The target was a protein containing a tRNA(Ile)-lysidine/2-thiocytidine synthase N-terminal domain, and the sequence used may cover only one domain. Its site combined hydrophobic side chains on helices with many charged residues nearby.

Target sequence: MQLQRLLSITRKAVDEYTMIQEGDHIAVGISGGKDSLTLLYALHGLKRFYPKHFELSAVTVNLGFPDFDLEPVRKLCGSMQVPYRVVDSDIYHILFDVRRESNPCSLCAKMRKGALNQAVKEMGCNKVAYGHHMDDIIETMLLSLIFEGRFHSFSPRTYLDRMDLTVIRPLMFLNEADVIGFQHKYELPVLKKNCPVDGYTKRQYAKELVRQLNQEHPGAKERMFHAILNGNIQGWPERISHIR

Starting minibinder, 66 residues: QYNWSIEQAERALKGFESQLDYYEDLHAKGEKFDPEQPDFDLTNAETIEAAKIYVKILREYLRENQ

Folding the sequences together gives this model.
């Protein structure tokens, strides 16, 4: 995927759900994965021509994993002139020393997001961007239906009352394949994930299910996403209609 | 026993405490706090319960080692 196409698709989501306003200071959470690095490129590139002015910062929560090398991310942020902060956390060591969890990677990852949001507020940002894409949204809807009996997925834009912080998901109109293609074309410095107890997960199950359904019924994935966007999901912001 | 420094344990405790009220608010709203990776294996309620256990452990450790 070309950068120009990434920016076009990202802008469409940002415009549709009013994700960026004049004077915003937006933080990007950098986990070192392909999604967060793609998000950094998308927002950095968008900043150059988007009609509303915003500032951009990057943040990594260092969970204390062994051999977690952030130097490639520091160099990337430096080359983009994006302020970059690393927030150290002892969560990994505490979880793995205590060993009470059957799935410590899930808890560790959830605590990373919480620590990320706290650091974002301390930096004076009013918004935080997450790298969730179309596949994440579809998979989460399926998991919510199957395991919780709820019509729910990641909102495009959510105001967090206690934090006074708005979450946005600018990559929501991208396929995971688009993100992978961008990662390889632009040689993104994707960091190795070092959680020692990785295993098969419900999201991996949902991902395989979506792939199977779309292979058997071409266009099914796009139709599922269309249904989600038009489903009037509670808590979702209204779309700025592009039909007008 | 654990070999955490006092500073390490205090920093971890503050981290768990500061996020706990936040996760409880998300749970009450029905909003998912789903990490980029790994996956969708813990509910918000299960995450809150687990965090409370770690807060209890860290508070006890600090009480015994200060």
């Amino acid at each position: 995927m070309q950068l120009q196409r990434l920016l076009s698709i990202t802008r469409k989501a940002v415009d549709e759900y009013t994700m960026i306003q004049e004077g915003d200071h937006i933080a990007v959470g950098i986990s070192g994965g392909k999604d967060s690095l793609t998000l950094l490129y998308a927002l950095h590139g968008l900043k150059r021509f988007y009609p509303k002015h915003f500032e951009l910062s990057a943040v990594t929560v260092n969970l204390g994993f062994p051999d977690f090398d952030l130097e490639p991310v520091r160099k990337l942020c430096g080359s983009m002139q994006v302020p970059y902060r690393v927030v150290d956390s002892d969560i990994y060591h505490i979880l793995f020393d205590v060993r009470r969890e059957s799935n410590p990677c899930s808890l560790c990852a959830k605590m990373r997001k919480g620590a990320l949001n706290q650091a974002v507020k301390e930096m004076g940002c009013n918004k935080v961007a997450y790298g969730h894409h179309m596949d994440d949204i579809i998979e989460t809807m399926l998991l919510s239906l199957i395991f919780e009996g709820r019509f729910h997925s990641f909102s495009p834009r959510t105001y967090l009352d206690r934090m006074d912080l708005t979450v946005i998901r600018p990559l929501m109109f991208l396929n995971e394949a688009d993100v992978i293609g961008f990662q390889h074309k632009y040689e993104l410095p994707v960091l190795k994930k070092n959680c020692p107890v990785d295993g098969y997960t419900k999201r991996q199950y949902a991902k395989e299910l979506v792939r199977q359904l779309n292979q058997e019924h071409p266009g099914a994935k796009e139709r599922m996403f269309h249904a989600i966007l038009n489903g009037n999901i509670q808590g979702w912001p209204e779309r700025i209609s592009h039909i007008r | 026993q654990y070999n955490w420094s006092i500073e390490q344990a205090e920093r971890a405790l503050k981290g768990f405490e500061s996020q706990l009220d936040y996760y409880e608010d998300l749970h009450a709203k029905g909003e998912k706090f789903d990490p980029e990776q790994p996956d969708f294996d813990l509910t918000n309620a299960e995450t809150i319960e687990a965090a409370k256990i770690y807060v209890k452990i860290l508070r006890e450790y600090l009480r015994e080692n200060q």

In the starting model, the binder's two helices lay against a patch around target I94, V98, L107 and M111, while the long loop between them reached toward target H152 and K202. Every verdict on binding here came from assessing predicted structures, so both structures and outcomes were computed rather than measured. Each mutant was built from, and compared with, the best design so far, called the reference.

Once I57K was introduced, the design became a weaker binder in the prediction. Binder I57, in the second helix, had rested against target V98. A charged lysine plausibly suited that hydrophobic neighbour less well, but the mutant could not be placed reliably enough to read its contacts. Isoleucine stayed.

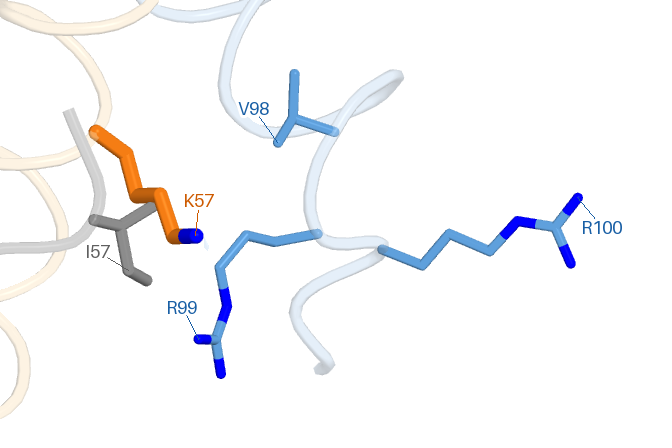
Binder I57K is shown near target V98, R99 and R100, with the old side chain gray, the new one orange and target residues blue. Each close-up shows one of several predicted models, with close polar atoms joined by dashes; the text counts only contacts that most of the models share.

With A51H, predicted binding improved greatly, and this mutant became the reference. Alanine in the second helix had only grazed target M111, and histidine lightly touched both L107 and M111. The binder also shifted, gaining a hydrogen bond from its Q8 to target D90 and a salt bridge from its E31 to target R150, although E31 also approached the like-charged target E148. The benefit may have come from this repositioning, since histidine itself made so little contact.

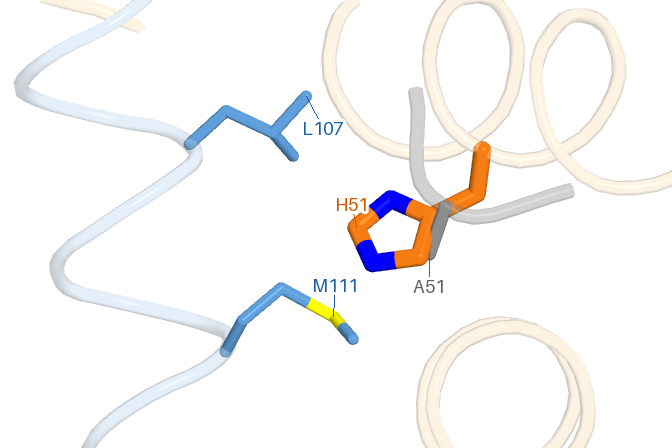
Binder A51H is shown beside target L107 and M111.

Binding was evaluated for Q37D and L42M together, which helped in the model, and both loop substitutions were carried forward. Binder D37 kept glutamine's contact with target K113 and added a salt bridge to it. Binder M42 touched target S106 but gave up leucine's contact with K110, which now paired with binder D39. Better charge pairing was a reasonable explanation, though neither substitution was tested alone.

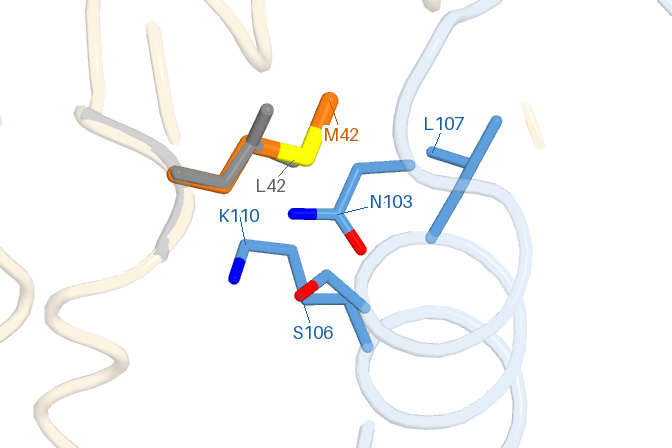
Binder L42M is shown with target N103, S106, L107 and K110.

I'd call D41L a loser for predicted binding, and it was dropped. In the loop, binder D41 had lain against target T201 and K202, forming both a salt bridge to K202 and a hydrogen bond to its backbone. Leucine, whose side chain can do neither, touched only target S106. The position appeared to need its polar interactions.

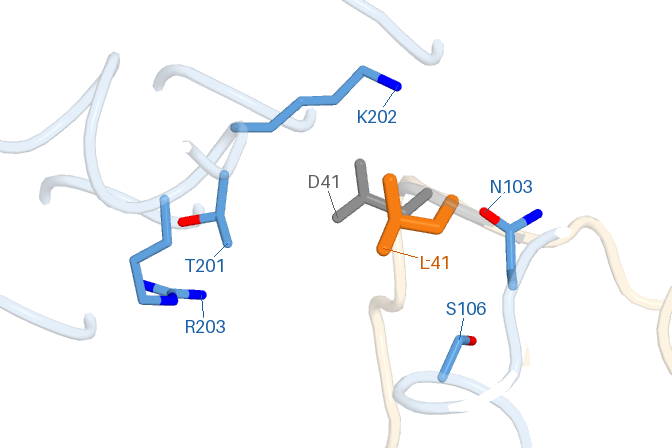
Binder D41L is shown with target N103, S106, T201 and K202.

F16I with Y54V rendered the binder far less potent at binding than the reference, by the prediction. Binder position 16, in the first helix, kept target M111 but lost I91 and L107. Position 54, in the second, kept target L95 but lost I94, V98, L107 and a hydrogen bond to E101, and the pose moved. Smaller branched side chains probably could not cover the same surface as the rings, but the blame could not be divided. Neither was kept.

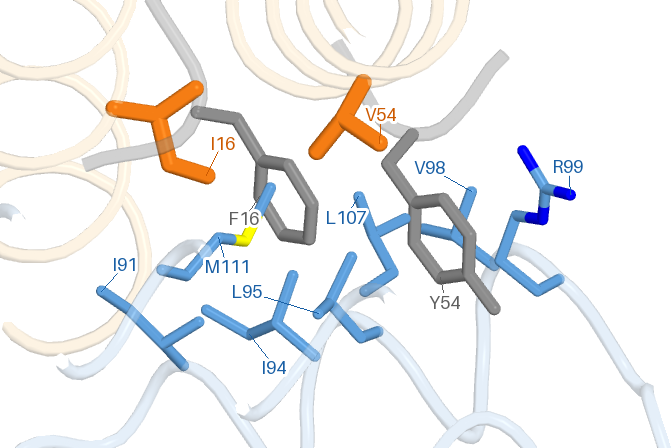
Binder F16I and Y54V are shown among target I91, I94, L95, V98, L107 and M111.

H51L probably left the binder holding the target more tightly, as modelled, and it entered the reference. Where histidine had only brushed target L107 and M111, leucine packed against L107. Binder M42 also reached L107, while binder F16 traded it for target I94. An aliphatic side chain seemed a better match for these hydrophobic surroundings.

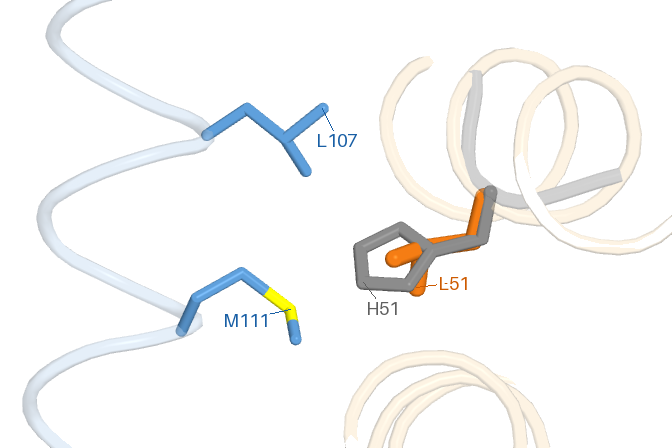
Binder H51L is shown beside target L107 and M111.

Once I53V was introduced, the binder was predicted to be neither tighter nor weaker, so the reference stood. Both side chains rested on target R100 from the second helix. Isoleucine's extra carbon apparently mattered little, as did the lost contact between binder M42 and target L107.

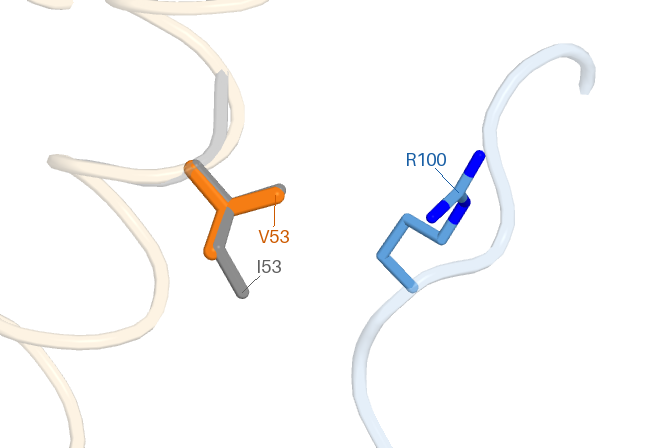
Binder I53V is shown against target R100.

In the case of F40D with M42W, computed binding suffered, and the pair was discarded. Binder F40 had nestled among target L143, S144, F147, E148 and K202, whereas aspartate turned to bond with S106 and K110. Binder W42 kept target L107 but lost S106. The new salt bridge may have been poor compensation for the vacated aromatic site, although the bulky tryptophan could also have contributed.

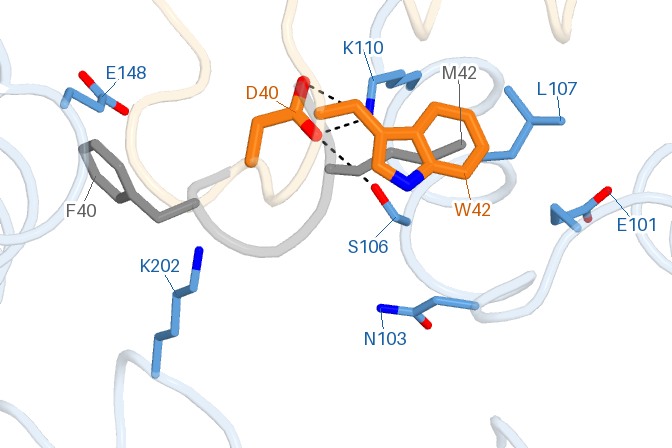
Binder F40D and M42W are shown with target S106, L107, K110, E148 and K202.

Binding was evaluated for Q8N, which neither helped nor hurt in the prediction and was not adopted. The shorter amide in the first helix still touched target D90 and hydrogen-bonded to it, which suggested that either length could serve.

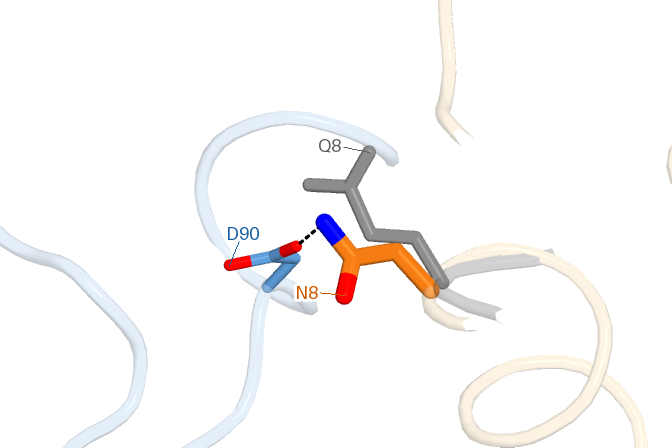
Binder Q8N is shown beside target D90.

I'd count D39N with Y54T as a loss for modelled binding, and the reference was unchanged. Neutral N39 in the binder's loop kept the hydrogen bond to target S106 but lost the salt bridge to K110. Binder T54 only skimmed target I94, L95 and V98, without tyrosine's hydrogen bonds to E101 and the L95 backbone. Either the missing charge or the missing ring could have been responsible.

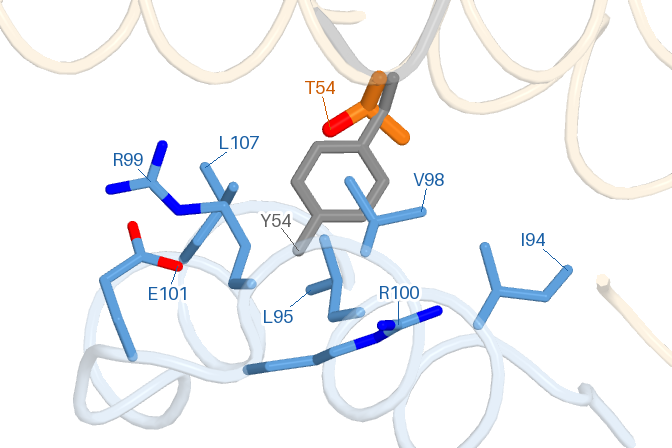
Binder Y54T is shown with target I94, L95, V98, E101 and L107.

F40W rendered the binder about as potent at binding as the reference, according to the model. Tryptophan occupied the same site, kept the backbone hydrogen bond to target K202, and added contact with T140 and a hydrogen bond to E148. The site seemed to accept a larger aromatic without rewarding it, and F40 remained.

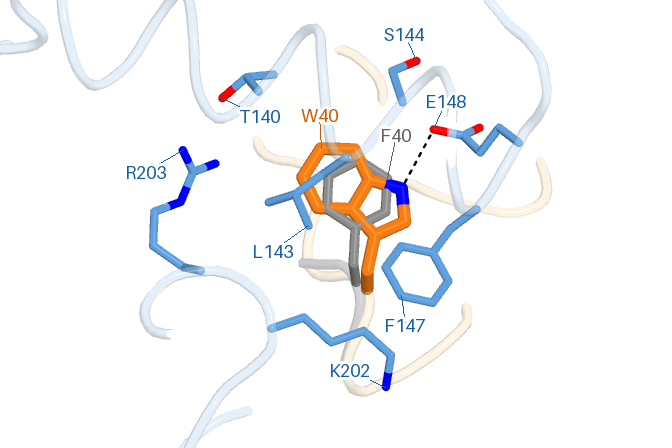
Binder F40W is shown among target T140, L143, S144, F147, E148 and K202.

P35E with E36D probably left the binder far less tightly bound, judging by the prediction, and both were rejected. Binder P35 had lain against target H152, and binder E36 against target T158 and L160. Now E35 moved over to target T158, V167 and R169, while D36 paired with target K110. Losing proline's rigidity may have let the loop rearrange, but this mutant could not separate the two effects.

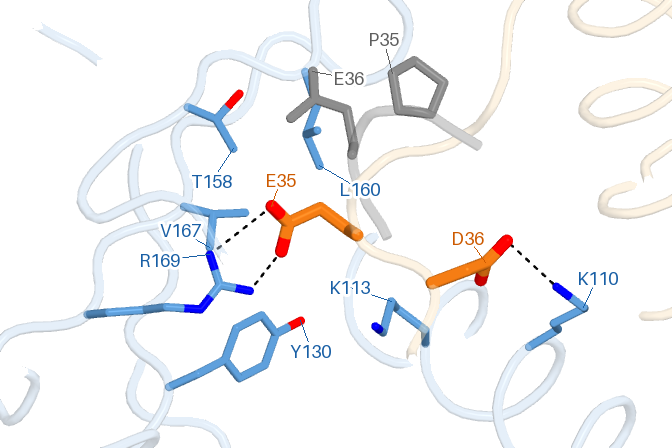
Binder P35E and E36D are shown near target K110, K113, T158, L160 and R169, with the old binder laid onto the new pose.

Once L51Q was introduced, the design became a much weaker binder by computation, so leucine was retained. Glutamine leaned on target M111 instead of L107, and the binder shifted, losing the hydrogen bond from its Q8 to target D90 and the contact of its F16 with target I91. Since histidine had done well here earlier, polarity alone was an incomplete explanation. Side-chain shape probably also influenced how the binder was seated.

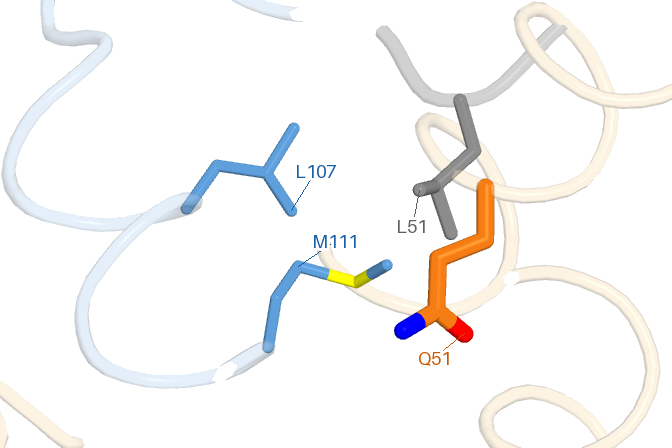
Binder L51Q is shown beside target L107 and M111.

As for Q19A with D39N, predicted binding suffered greatly, and neither was carried forward. In the first helix, alanine still touched target M111 but could not make glutamine's hydrogen bond to the K110 backbone. Binder N39 left target S106 and K110 for T201 and K202. Losing both polar links to K110 may have been the cost, though neither substitution was isolated.

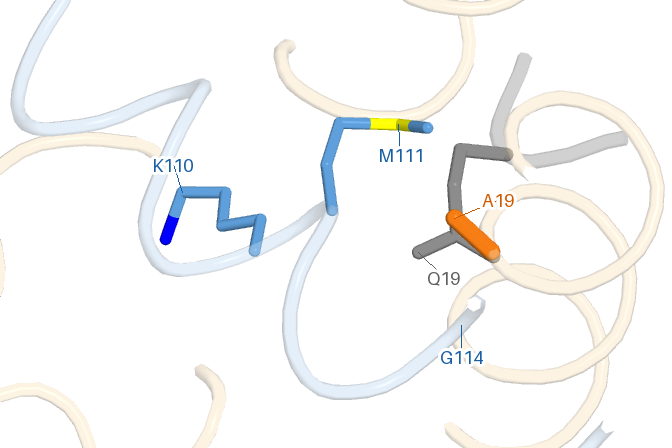
Binder Q19A is shown with target K110, M111 and G114.

Binding was evaluated for D25L, which made no real difference to the prediction, so aspartate stayed. Binder D25, in the first helix, had formed a salt bridge with target R162, which leucine scarcely reached. The bridge from binder D21 to that arginine disappeared too, suggesting that these charge pairs contributed little.

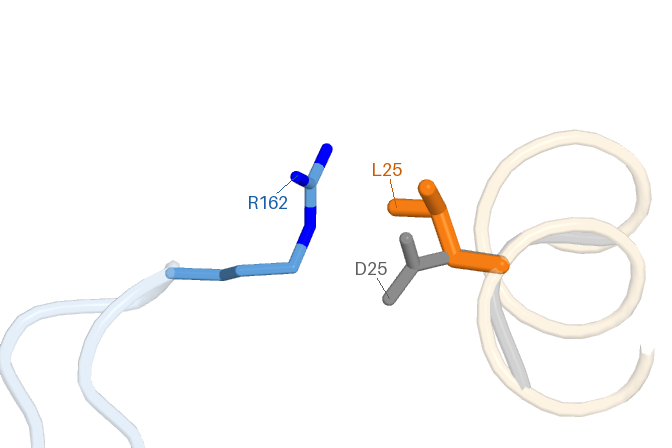
Binder D25L is shown beside target R162.

I'd call Q19N a heavy loser for predicted binding, and it was set aside. The shorter amide hydrogen-bonded to the backbone of target M111 and G114 instead of K110, and binder Q8 lost its hydrogen bond to target D90. Because the functional group was unchanged, glutamine's reach seemed to be what mattered.

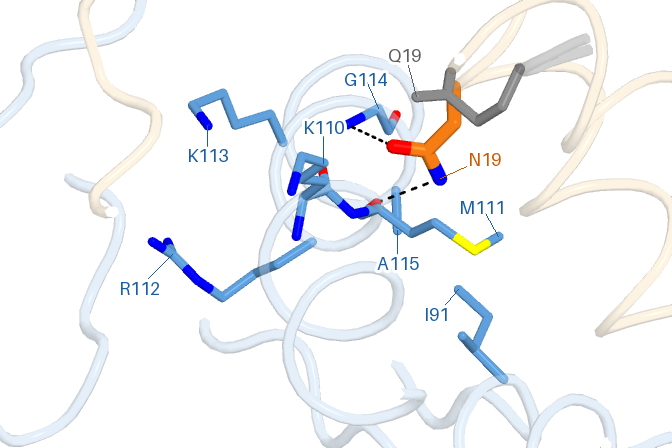
Binder Q19N is shown with target K110, M111 and G114.

E36D with Y54H rendered the binder about equal to the reference in expected binding strength, and the pair was not adopted. Binder D36 lost target T158 but kept L160 and its backbone hydrogen bond to R169. Binder H54 lost target I94 and L107 but kept L95, V98 and the hydrogen bond to E101, so a smaller polar ring apparently sufficed. The tolerance of D36 here also cast suspicion on P35E in the earlier pair, without proving the case.

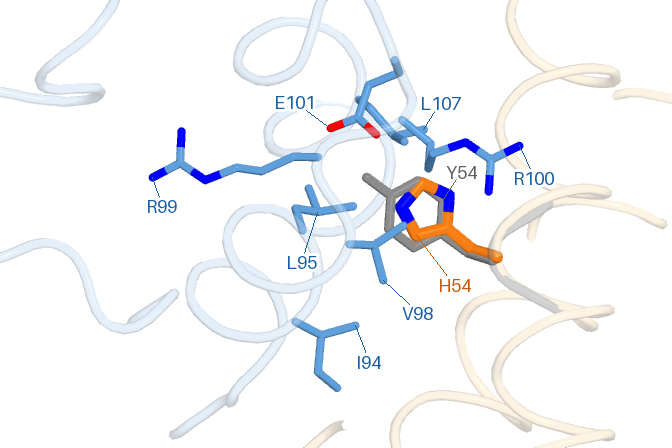
Binder Y54H is shown with target I94, L95, V98, E101 and L107.

Y54I probably left the binder holding the target less tightly, as computed, and tyrosine was kept. Isoleucine made only glancing contact with target L95, V98 and L107 and offered no hydrogen bond to E101. This single substitution suggested that hydrophobicity alone was insufficient, in keeping with the mutants that carried valine, threonine or histidine here.

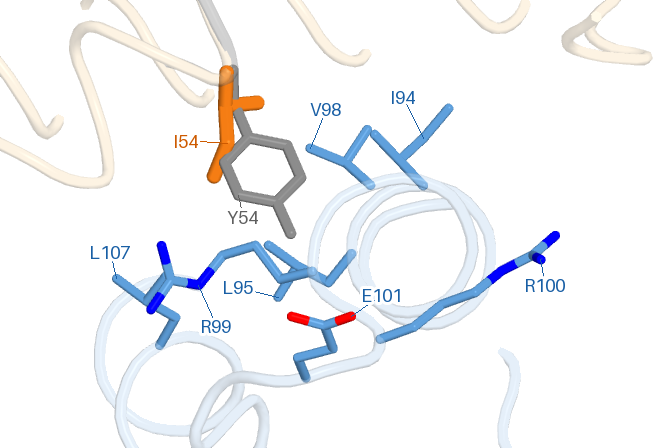
Binder Y54I is shown with target I94, L95, V98, E101 and L107.

The best design overall carried Q37D, L42M and A51L, the last reached by way of histidine. It was predicted to bind far better than the start, and its interface was modelled with confidence.

Final sequence: QYNWSIEQAERALKGFESQLDYYEDLHAKGEKFDPEDPDFDMTNAETIEALKIYVKILREYLRENQ

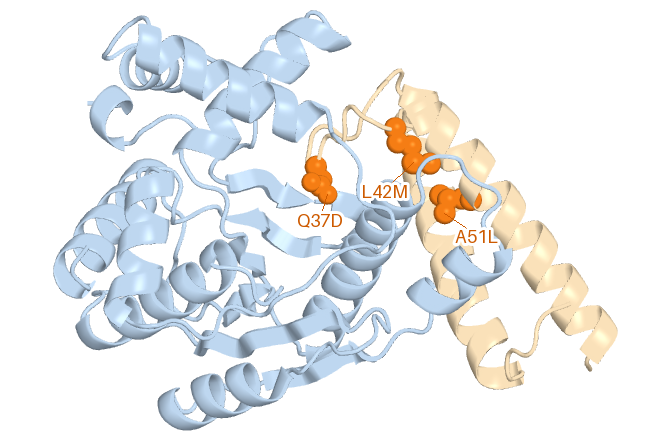
The whole final complex is shown with the target pale blue, the binder pale orange and the side chains that differ from the start as orange spheres.

On the binder's helices, the predictions favored close cover of the target's hydrophobic patch. That meant leucine at binder position 51 against target L107, and a hydrogen-bonding ring at 54 that reached target L95, V98 and E101. Binder position 19 did best with glutamine, long enough to meet the target K110 backbone. Binder I57 was preferred to lysine beside target V98, and binder F16 covered target I91 and M111, though it was only changed as part of a pair.

In the binder's loop, the predictions favored an aromatic at 40 beside target L143 and F147, and aspartate at 41 for target K202. Paired substitutions gave less direct support to binder P35 and M42, and to D37 and D39 facing target K113 and K110. Binder positions 8, 25 and 53 tolerated the substitutions tried. The changes to avoid, by these predictions, were replacing interface rings with smaller nonaromatic side chains, shortening Q19, putting glutamine at 51, and removing the loop's negative charges opposite the target's lysines.